Q: The target is a bacterial transglycosylase SLT domain-containing protein: MDTRSKSQKFREDVIRPTLNELGYGGDAAEELLLGTAAHESHLKYRTQKGGGPALGLYQMEPKTHNDIWENFLDYDKTGLADKISNFLDSDNKLDNLENNDRYATGMARAHYLRVNSPLPKSGDLDGQAKYWKDHYNTRNGKGTLDKYKRDYETYVKD

The starting minibinder is: MKNLTKEEQLEIAKKLTKEFKKKQGKLDKHAKVLFTLFLQGVYEAVNDPSFKFDFEKELKRVIKVLK

Co-folded model of the target and the binder:
Amino acid sequence: MDTRSKSQKFREDVIRPTLNELGYGGDAAEELLLGTAAHESHLKYRTQKGGGPALGLYQMEPKTHNDIWENFLDYDKTGLADKISNFLDSDNKLDNLENNDRYATGMARAHYLRVNSPLPKSGDLDGQAKYWKDHYNTRNGKGTLDKYKRDYETYVKD
Amino acid sequence: MKNLTKEEQLEIAKKLTKEFKKKQGKLDKHAKVLFTLFLQGVYEAVNDPSFKFDFEKELKRVIKVLK
């Protein structure tokens, strides 16, 4: 019987295997993506409340998703884009962004890979909140460092 | 090159970042993506001593696109 929390299951069964396949894993990346999803969707919402365009547990907008492909992944020759494409279960990438958590995790990781500064270290929640605030480009007008940290504490059990 | 510490690799990456910024208008998008992922590989290697990153190979590739 699986006794793990929802956040432990998401981290261990979705985030970690996805990032290990991409070759850009480790505790720092796992914690940042887990905190991002916890803040953006409470690990629950796959569509935006109030009818906005954001999709999936990371609440990525189609505009951001398409920009990552058009201006980053389409020019990748290292294998990263191929591995992200291999997560797709259909030709509909935006449906996958909404409903395929491995694909959504890969896209969120790619979004942060475009940032030319190191990730905050594992355990640095203040640094993780600031990195998310500065670089994930949340559409949430109340996306504050304090709210990110409270959501991490509320929805991430370890 | 095989004897470089991670600190030395990071210093080389910082110098290459300066050259990248000087040349950014002349670089195509493939070169820009390659450099971005090179820098991320160096950062990850510094953050995780067990992370395997072939610095010499990736450095040679980056130097060619910055030439």

A: The structures and binding effects described here, however plausible, are computed rather than measured.

Q: Is the binder variant K29Y/L39P/R61M affinity-enhancing, affinity-reducing or affinity-neutral?

A: Strongly affinity-reducing, by prediction. Binder Tyr29 still touches target Tyr75 but lacks lysine's hydrogen bond to target Asn71. Pro39 gives up leucine's contact with target Asn116 and may also distort the binder's second helix. The starting design remains our reference, the best so far.

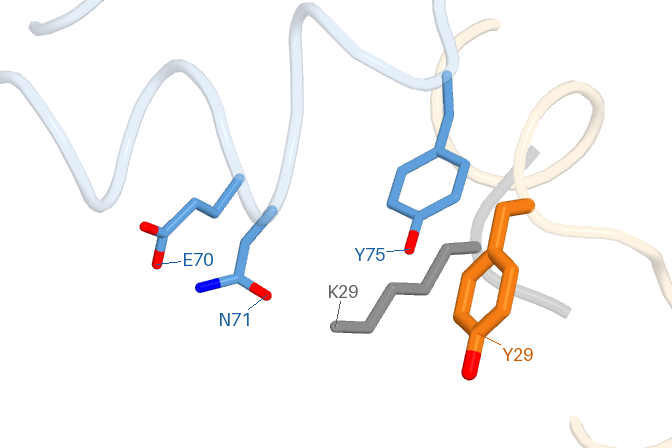
K29Y beside target Asn71 and Tyr75, with the old side chain gray, the new one orange and target residues blue. Dashes in these pictures mark polar contacts in a single prediction; some don't hold up in repeat predictions, and the text doesn't count them.

Q: What would you expect L10A/V33F/Y43D to do to binding strength?

A: Probably weaken it. Binder Phe33 meets target Phe72, Tyr75 and Asp76 as valine does, but binder Leu37 loses target Phe72, perhaps crowded by the ring. Binder Asp43 keeps target Pro118 but loses Ser117, while position 10 has no lasting contact.

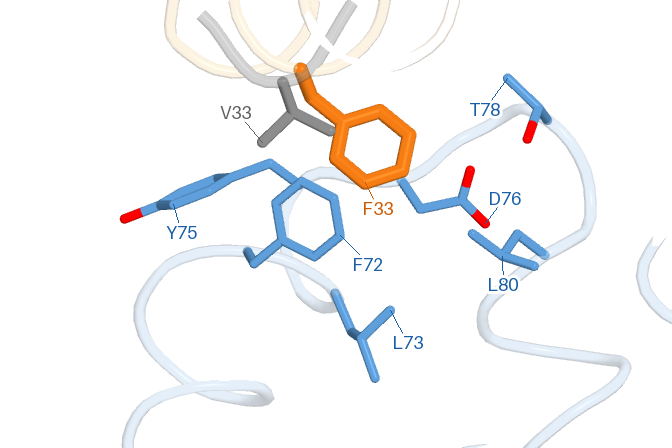
V33F among target Phe72, Tyr75 and Asp76.

Q: Does Y43L/V46Y/R61M weaken or strengthen the binder's grip?

A: It strengthens the predicted grip, and this variant becomes the reference. The contacts don't explain why: binder Leu43 keeps target Pro118 but loses Ser117, and neither Tyr46 nor Met61 steadily touches the target.

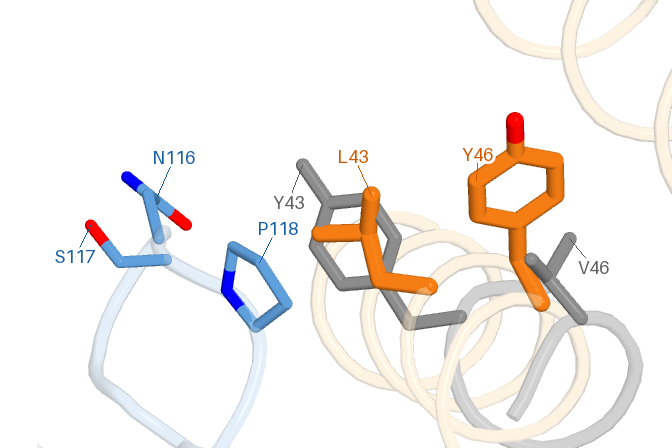
Y43L and V46Y with target Asn116, Ser117 and Pro118.

Q: Would H30Y/L43V/N47D make a stronger or weaker binder?

A: A much weaker one, as modelled. Binder Tyr30 still lies against target Tyr75 and Lys77, without histidine's hydrogen bond to the Tyr75 backbone. Binder Val43 keeps target Pro118, which Asp47 only grazes, and binder Asp48 stops packing against target Ala28. No single swap can be blamed.

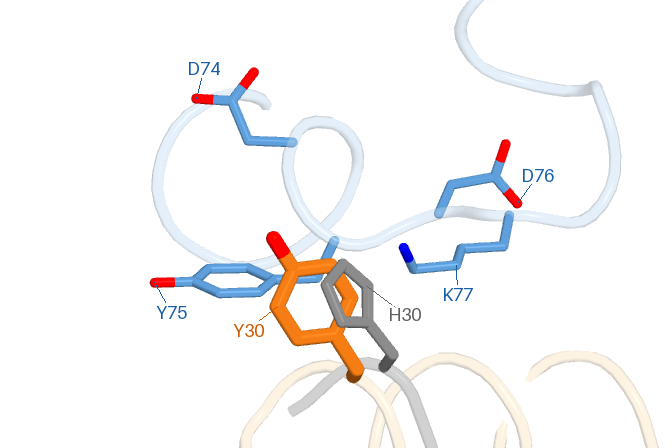
H30Y beside target Tyr75 and Lys77.

Q: Does Q40S/L43D/D48N bind less or more avidly than the reference?

A: Less avidly, in the prediction. Binder Ser40 hydrogen-bonds to the backbone of target Leu113 instead of Val115 and loses glutamine's packing. Binder Asp43 puts a charge against nonpolar target Pro118. Binder Asn48 loses a hydrogen bond to target Ala28, and the salt bridge from binder Glu44 to target Arg109 disappears.

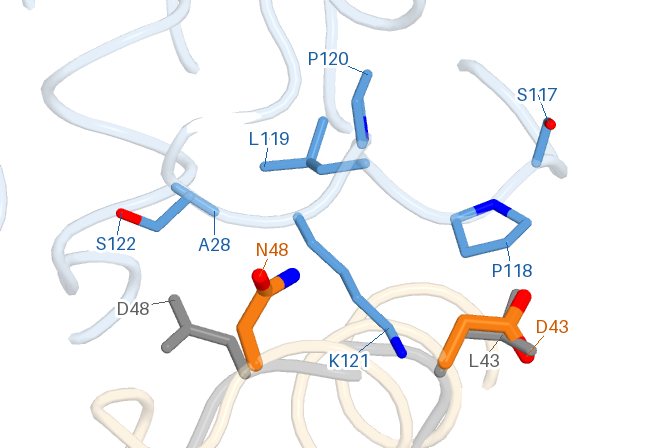
D48N and L43D with target Ala28 and Pro118.

Q: How would you categorise the effect of H30F/V33S/T36F on affinity?

A: As a large predicted reduction. Binder Phe30 cannot make histidine's hydrogen bond, and small, polar Ser33 keeps target Phe72 but loses Tyr75 and Asp76. Binder Phe36 touches target Asn116, where threonine touches Phe72. Together they probably leave the target's aromatic patch less well covered.

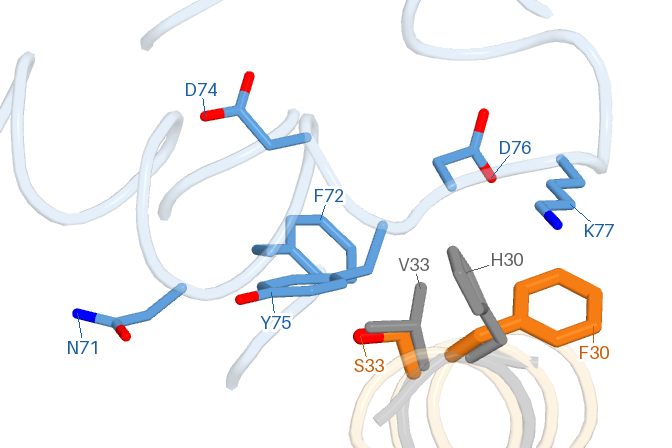
H30F and V33S near target Phe72, Tyr75 and Asp76.

Q: What should H30F/N47W do to binding, if anything?

A: Probably weaken it. Binder Trp47 rests on target Pro118 and Lys121, which asparagine only brushes. That apparently isn't enough, with binder Phe30 lacking the hydrogen bond to target Tyr75 and binder Asp48 no longer packed against target Ala28.

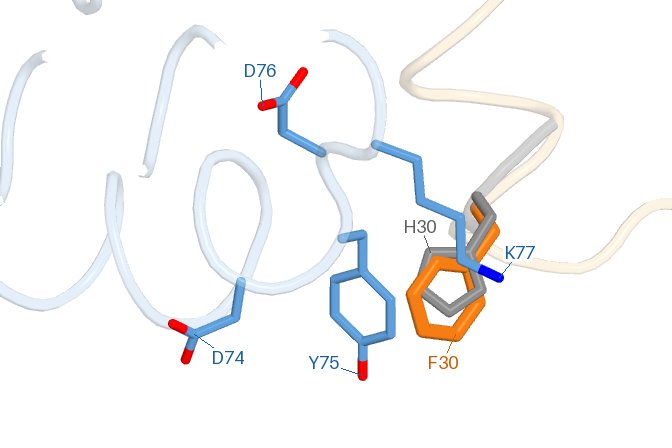
H30F beside target Tyr75 and Lys77.

Q: Does E58M/V65I loosen or tighten the grip?

A: It greatly tightens the computed grip, and both swaps join the reference. In the binder's third helix, Met58 packs against target Thr78, where glutamate makes no stable contact; a nonpolar chain plausibly suits threonine's methyl group. Binder Leu37 gains packing and a backbone hydrogen bond with target Tyr24, and binder Lys29 bonds to target Asn71. Ile65 stays off the target, though it could contribute indirectly.

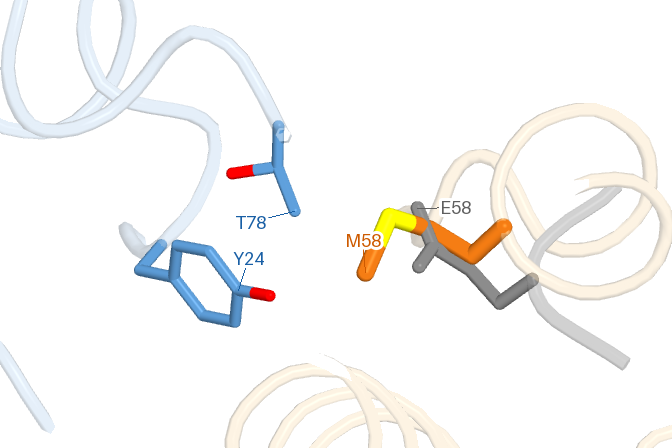
E58M with target Tyr24 and Thr78.

Q: With Q40R/M61R/I63E, is the binder stronger or weaker?

A: Weaker, by prediction. Binder Arg40 adds hydrogen bonds to target Ser117 and Tyr131, but sits near target Arg109, which may repel it. Binder Arg61 only skims target Thr78, where methionine now packs, and Glu63 stays off the interface. Binder Leu37 also loses target Tyr24 and Leu113.

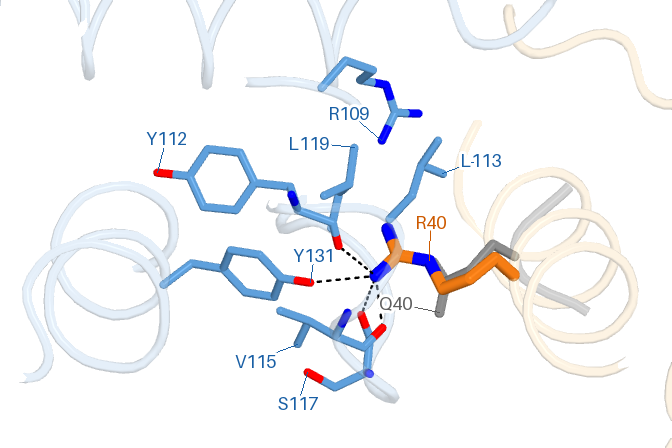
Q40R among target Arg109, Leu113, Ser117 and Tyr131.

Q: Is K29A/L43F/F51M less or more avid than the reference?

A: About equally avid, as computed, so the reference stands. Binder Ala29 loses the bond to target Asn71 but still touches Tyr75, and binder Phe43 makes no lasting contact. Binder Met51 covers target Tyr24 and Gly25, though no longer Gly23. These losses appear tolerable.

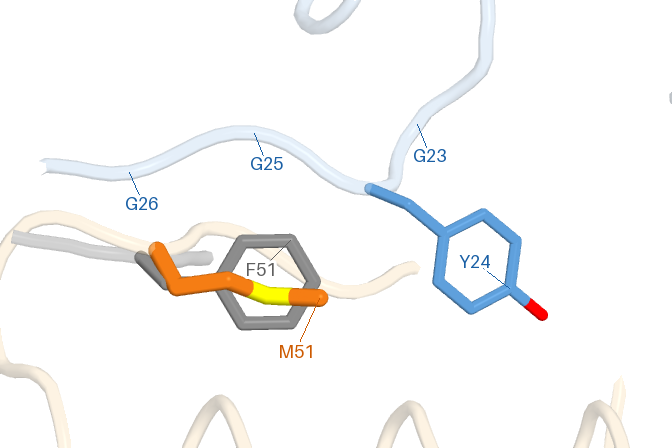
F51M beside target Gly23, Tyr24 and Gly25.

Q: Is Q24E/H30Y affinity-enhancing, affinity-reducing or affinity-neutral?

A: Roughly affinity-neutral in the prediction, and it isn't carried forward. Binder Glu24 stays off the interface. Binder Tyr30 keeps its packing but loses the bond to target Tyr75, while binder Gln40 gains one to target Ser117. This suggests H30Y alone doesn't account for the drop with H30Y/L43V/N47D.

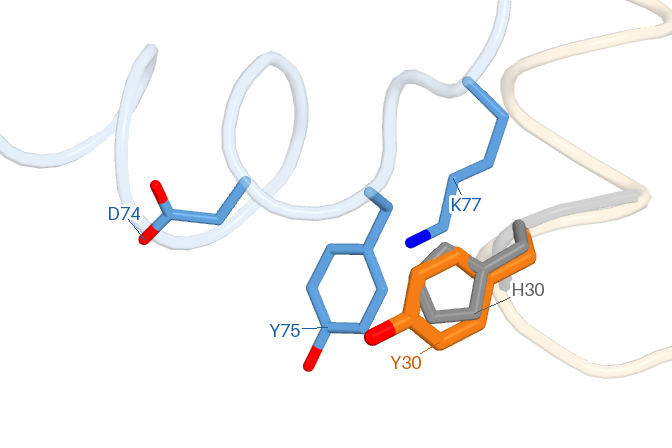
H30Y with target Asp74, Tyr75 and Lys77.

Q: What do you expect V33L/E44D/D48N to do to binding?

A: Probably weaken it greatly. Binder Leu33 keeps valine's partners, and binder Asp44 retains the salt bridge while adding a hydrogen bond to target Leu119. However, binder Asn48 loses aspartate's bonds to the backbone of target Asp27 and Ala28, which may prefer a charged acceptor. Binder Leu37 also loses target Tyr24, and Lys29 its bond to target Asn71.

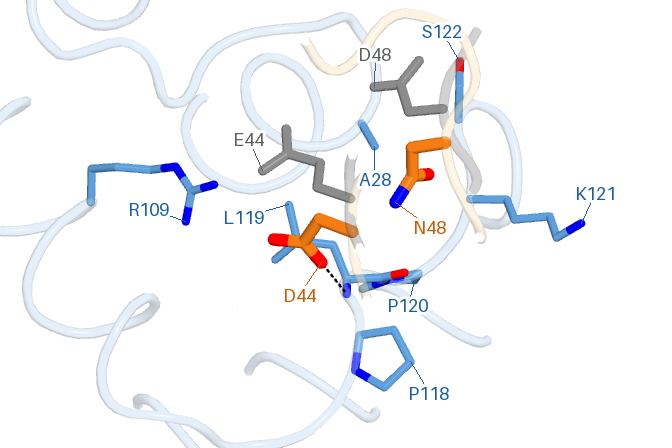
E44D and D48N with target Ala28, Arg109 and Leu119.

Q: Does L37Q/Q40N/N47S weaken or strengthen the grip?

A: It sharply weakens the modelled grip. Binder Gln37 trades leucine's contacts with target Tyr24, Leu80 and Leu113 for hydrogen bonds to Asp76 and Thr78, probably a poor exchange on so hydrophobic a surface. Binder Asn40 still bonds to the target backbone but loses its packing, and Ser47 only grazes target Lys121.

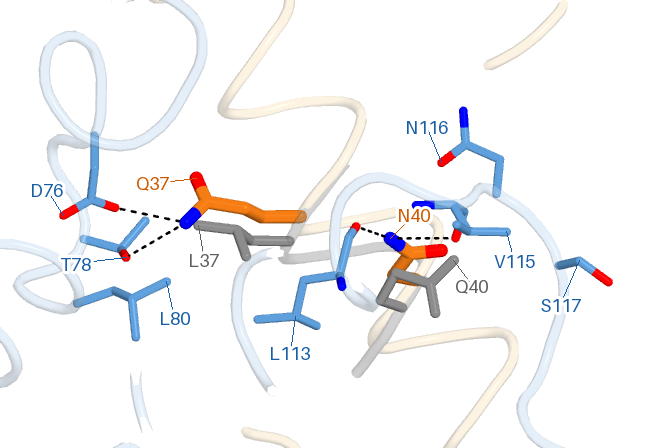
L37Q and Q40N among target Thr78, Leu80, Leu113 and Val115.

Q: Would you call L43F/D48G a stronger or weaker binder?

A: Far weaker, as predicted. Binder Phe43 touches target Ser117 and Pro118, but binder Gly48 lets go of target Asp27 and Ala28. Binder Ser50 also loses target Asp27, and Glu44 loses target Leu119. Since an earlier variant tolerates L43F, the likelier cause is glycine unfastening this binder loop.

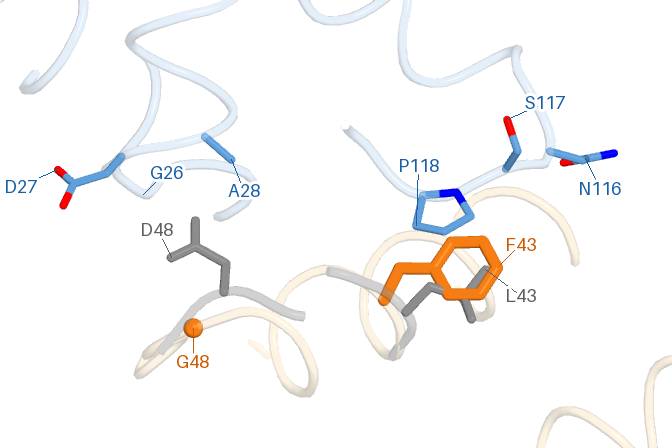
D48G and L43F with target Asp27, Ala28 and Pro118.

Q: Does D48L/F53L/K57Q bind less or more avidly?

A: Much less avidly, by prediction, and without a reliable placement its new contacts are unknown. In the reference, binder Asp48 and Lys57 hydrogen-bond to the target backbone, the latter at Thr78, and binder Phe53 lies against target Tyr24. Leucine's side chain cannot replace aspartate's bonds.

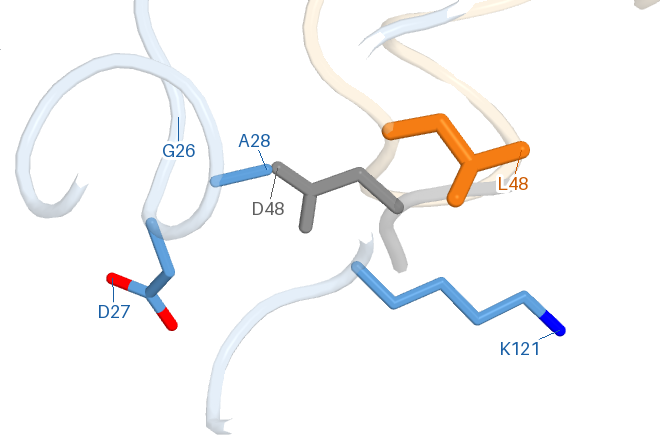
D48L, overlaid on the reference's pose, near target Asp27 and Ala28.

Q: How would you categorise H30M/E44W/M58Q?

A: As strongly affinity-reducing in the prediction, with a binding position too uncertain to read contacts from. Binder Trp44 cannot form glutamate's salt bridge with target Arg109. The other swaps replace the histidine bonded to target Tyr75 and the methionine resting on target Thr78, so any of them may matter.

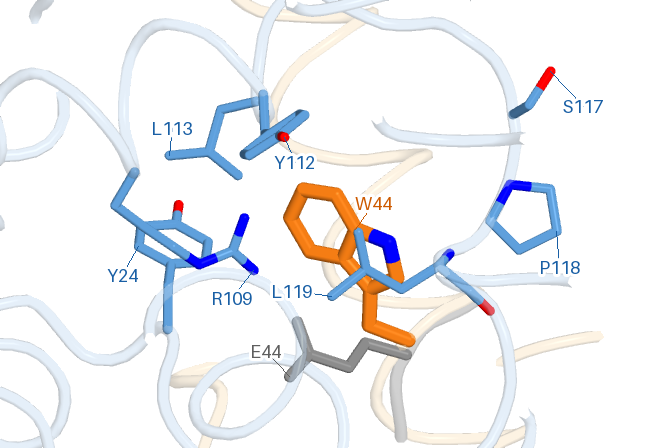
E44W with target Arg109, Leu113 and Leu119.

Q: Which design comes out best overall?

A: The one carrying Y43L/V46Y/R61M and E58M/V65I, predicted to bind far better than the start, with a confidently modelled interface: MKNLTKEEQLEIAKKLTKEFKKKQGKLDKHAKVLFTLFLQGVLEAYNDPSFKFDFEKMLKMVIKILK

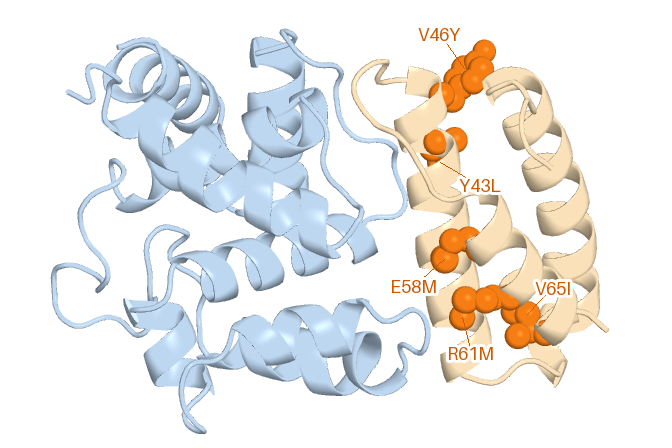
The final complex, with the target pale blue, the binder pale orange and side chains that differ from the start as orange spheres.

Q: What does this target want from a binder?

A: The predictions favor a second helix with compact Val33 and Thr36 against target Phe72, and hydrophobic Leu37 among target Tyr24, Phe72, Leu80 and Leu113. They also favor three polar anchors on the binder: Gln40 to the backbone of target Val115, Glu44 to target Arg109, and Asp48 to the backbone of target Asp27 and Ala28. Nonpolar methionines at binder positions 58 and 61 cover target Thr78, while binder positions 29, 30, 43 and 51 tolerate some change.

They disfavor replacing those anchors, polar residues at 33 or 37, extra bulk at 33, proline within the helix, and positive charge near target Arg109. Because the swaps come in groups, each preference remains an inference.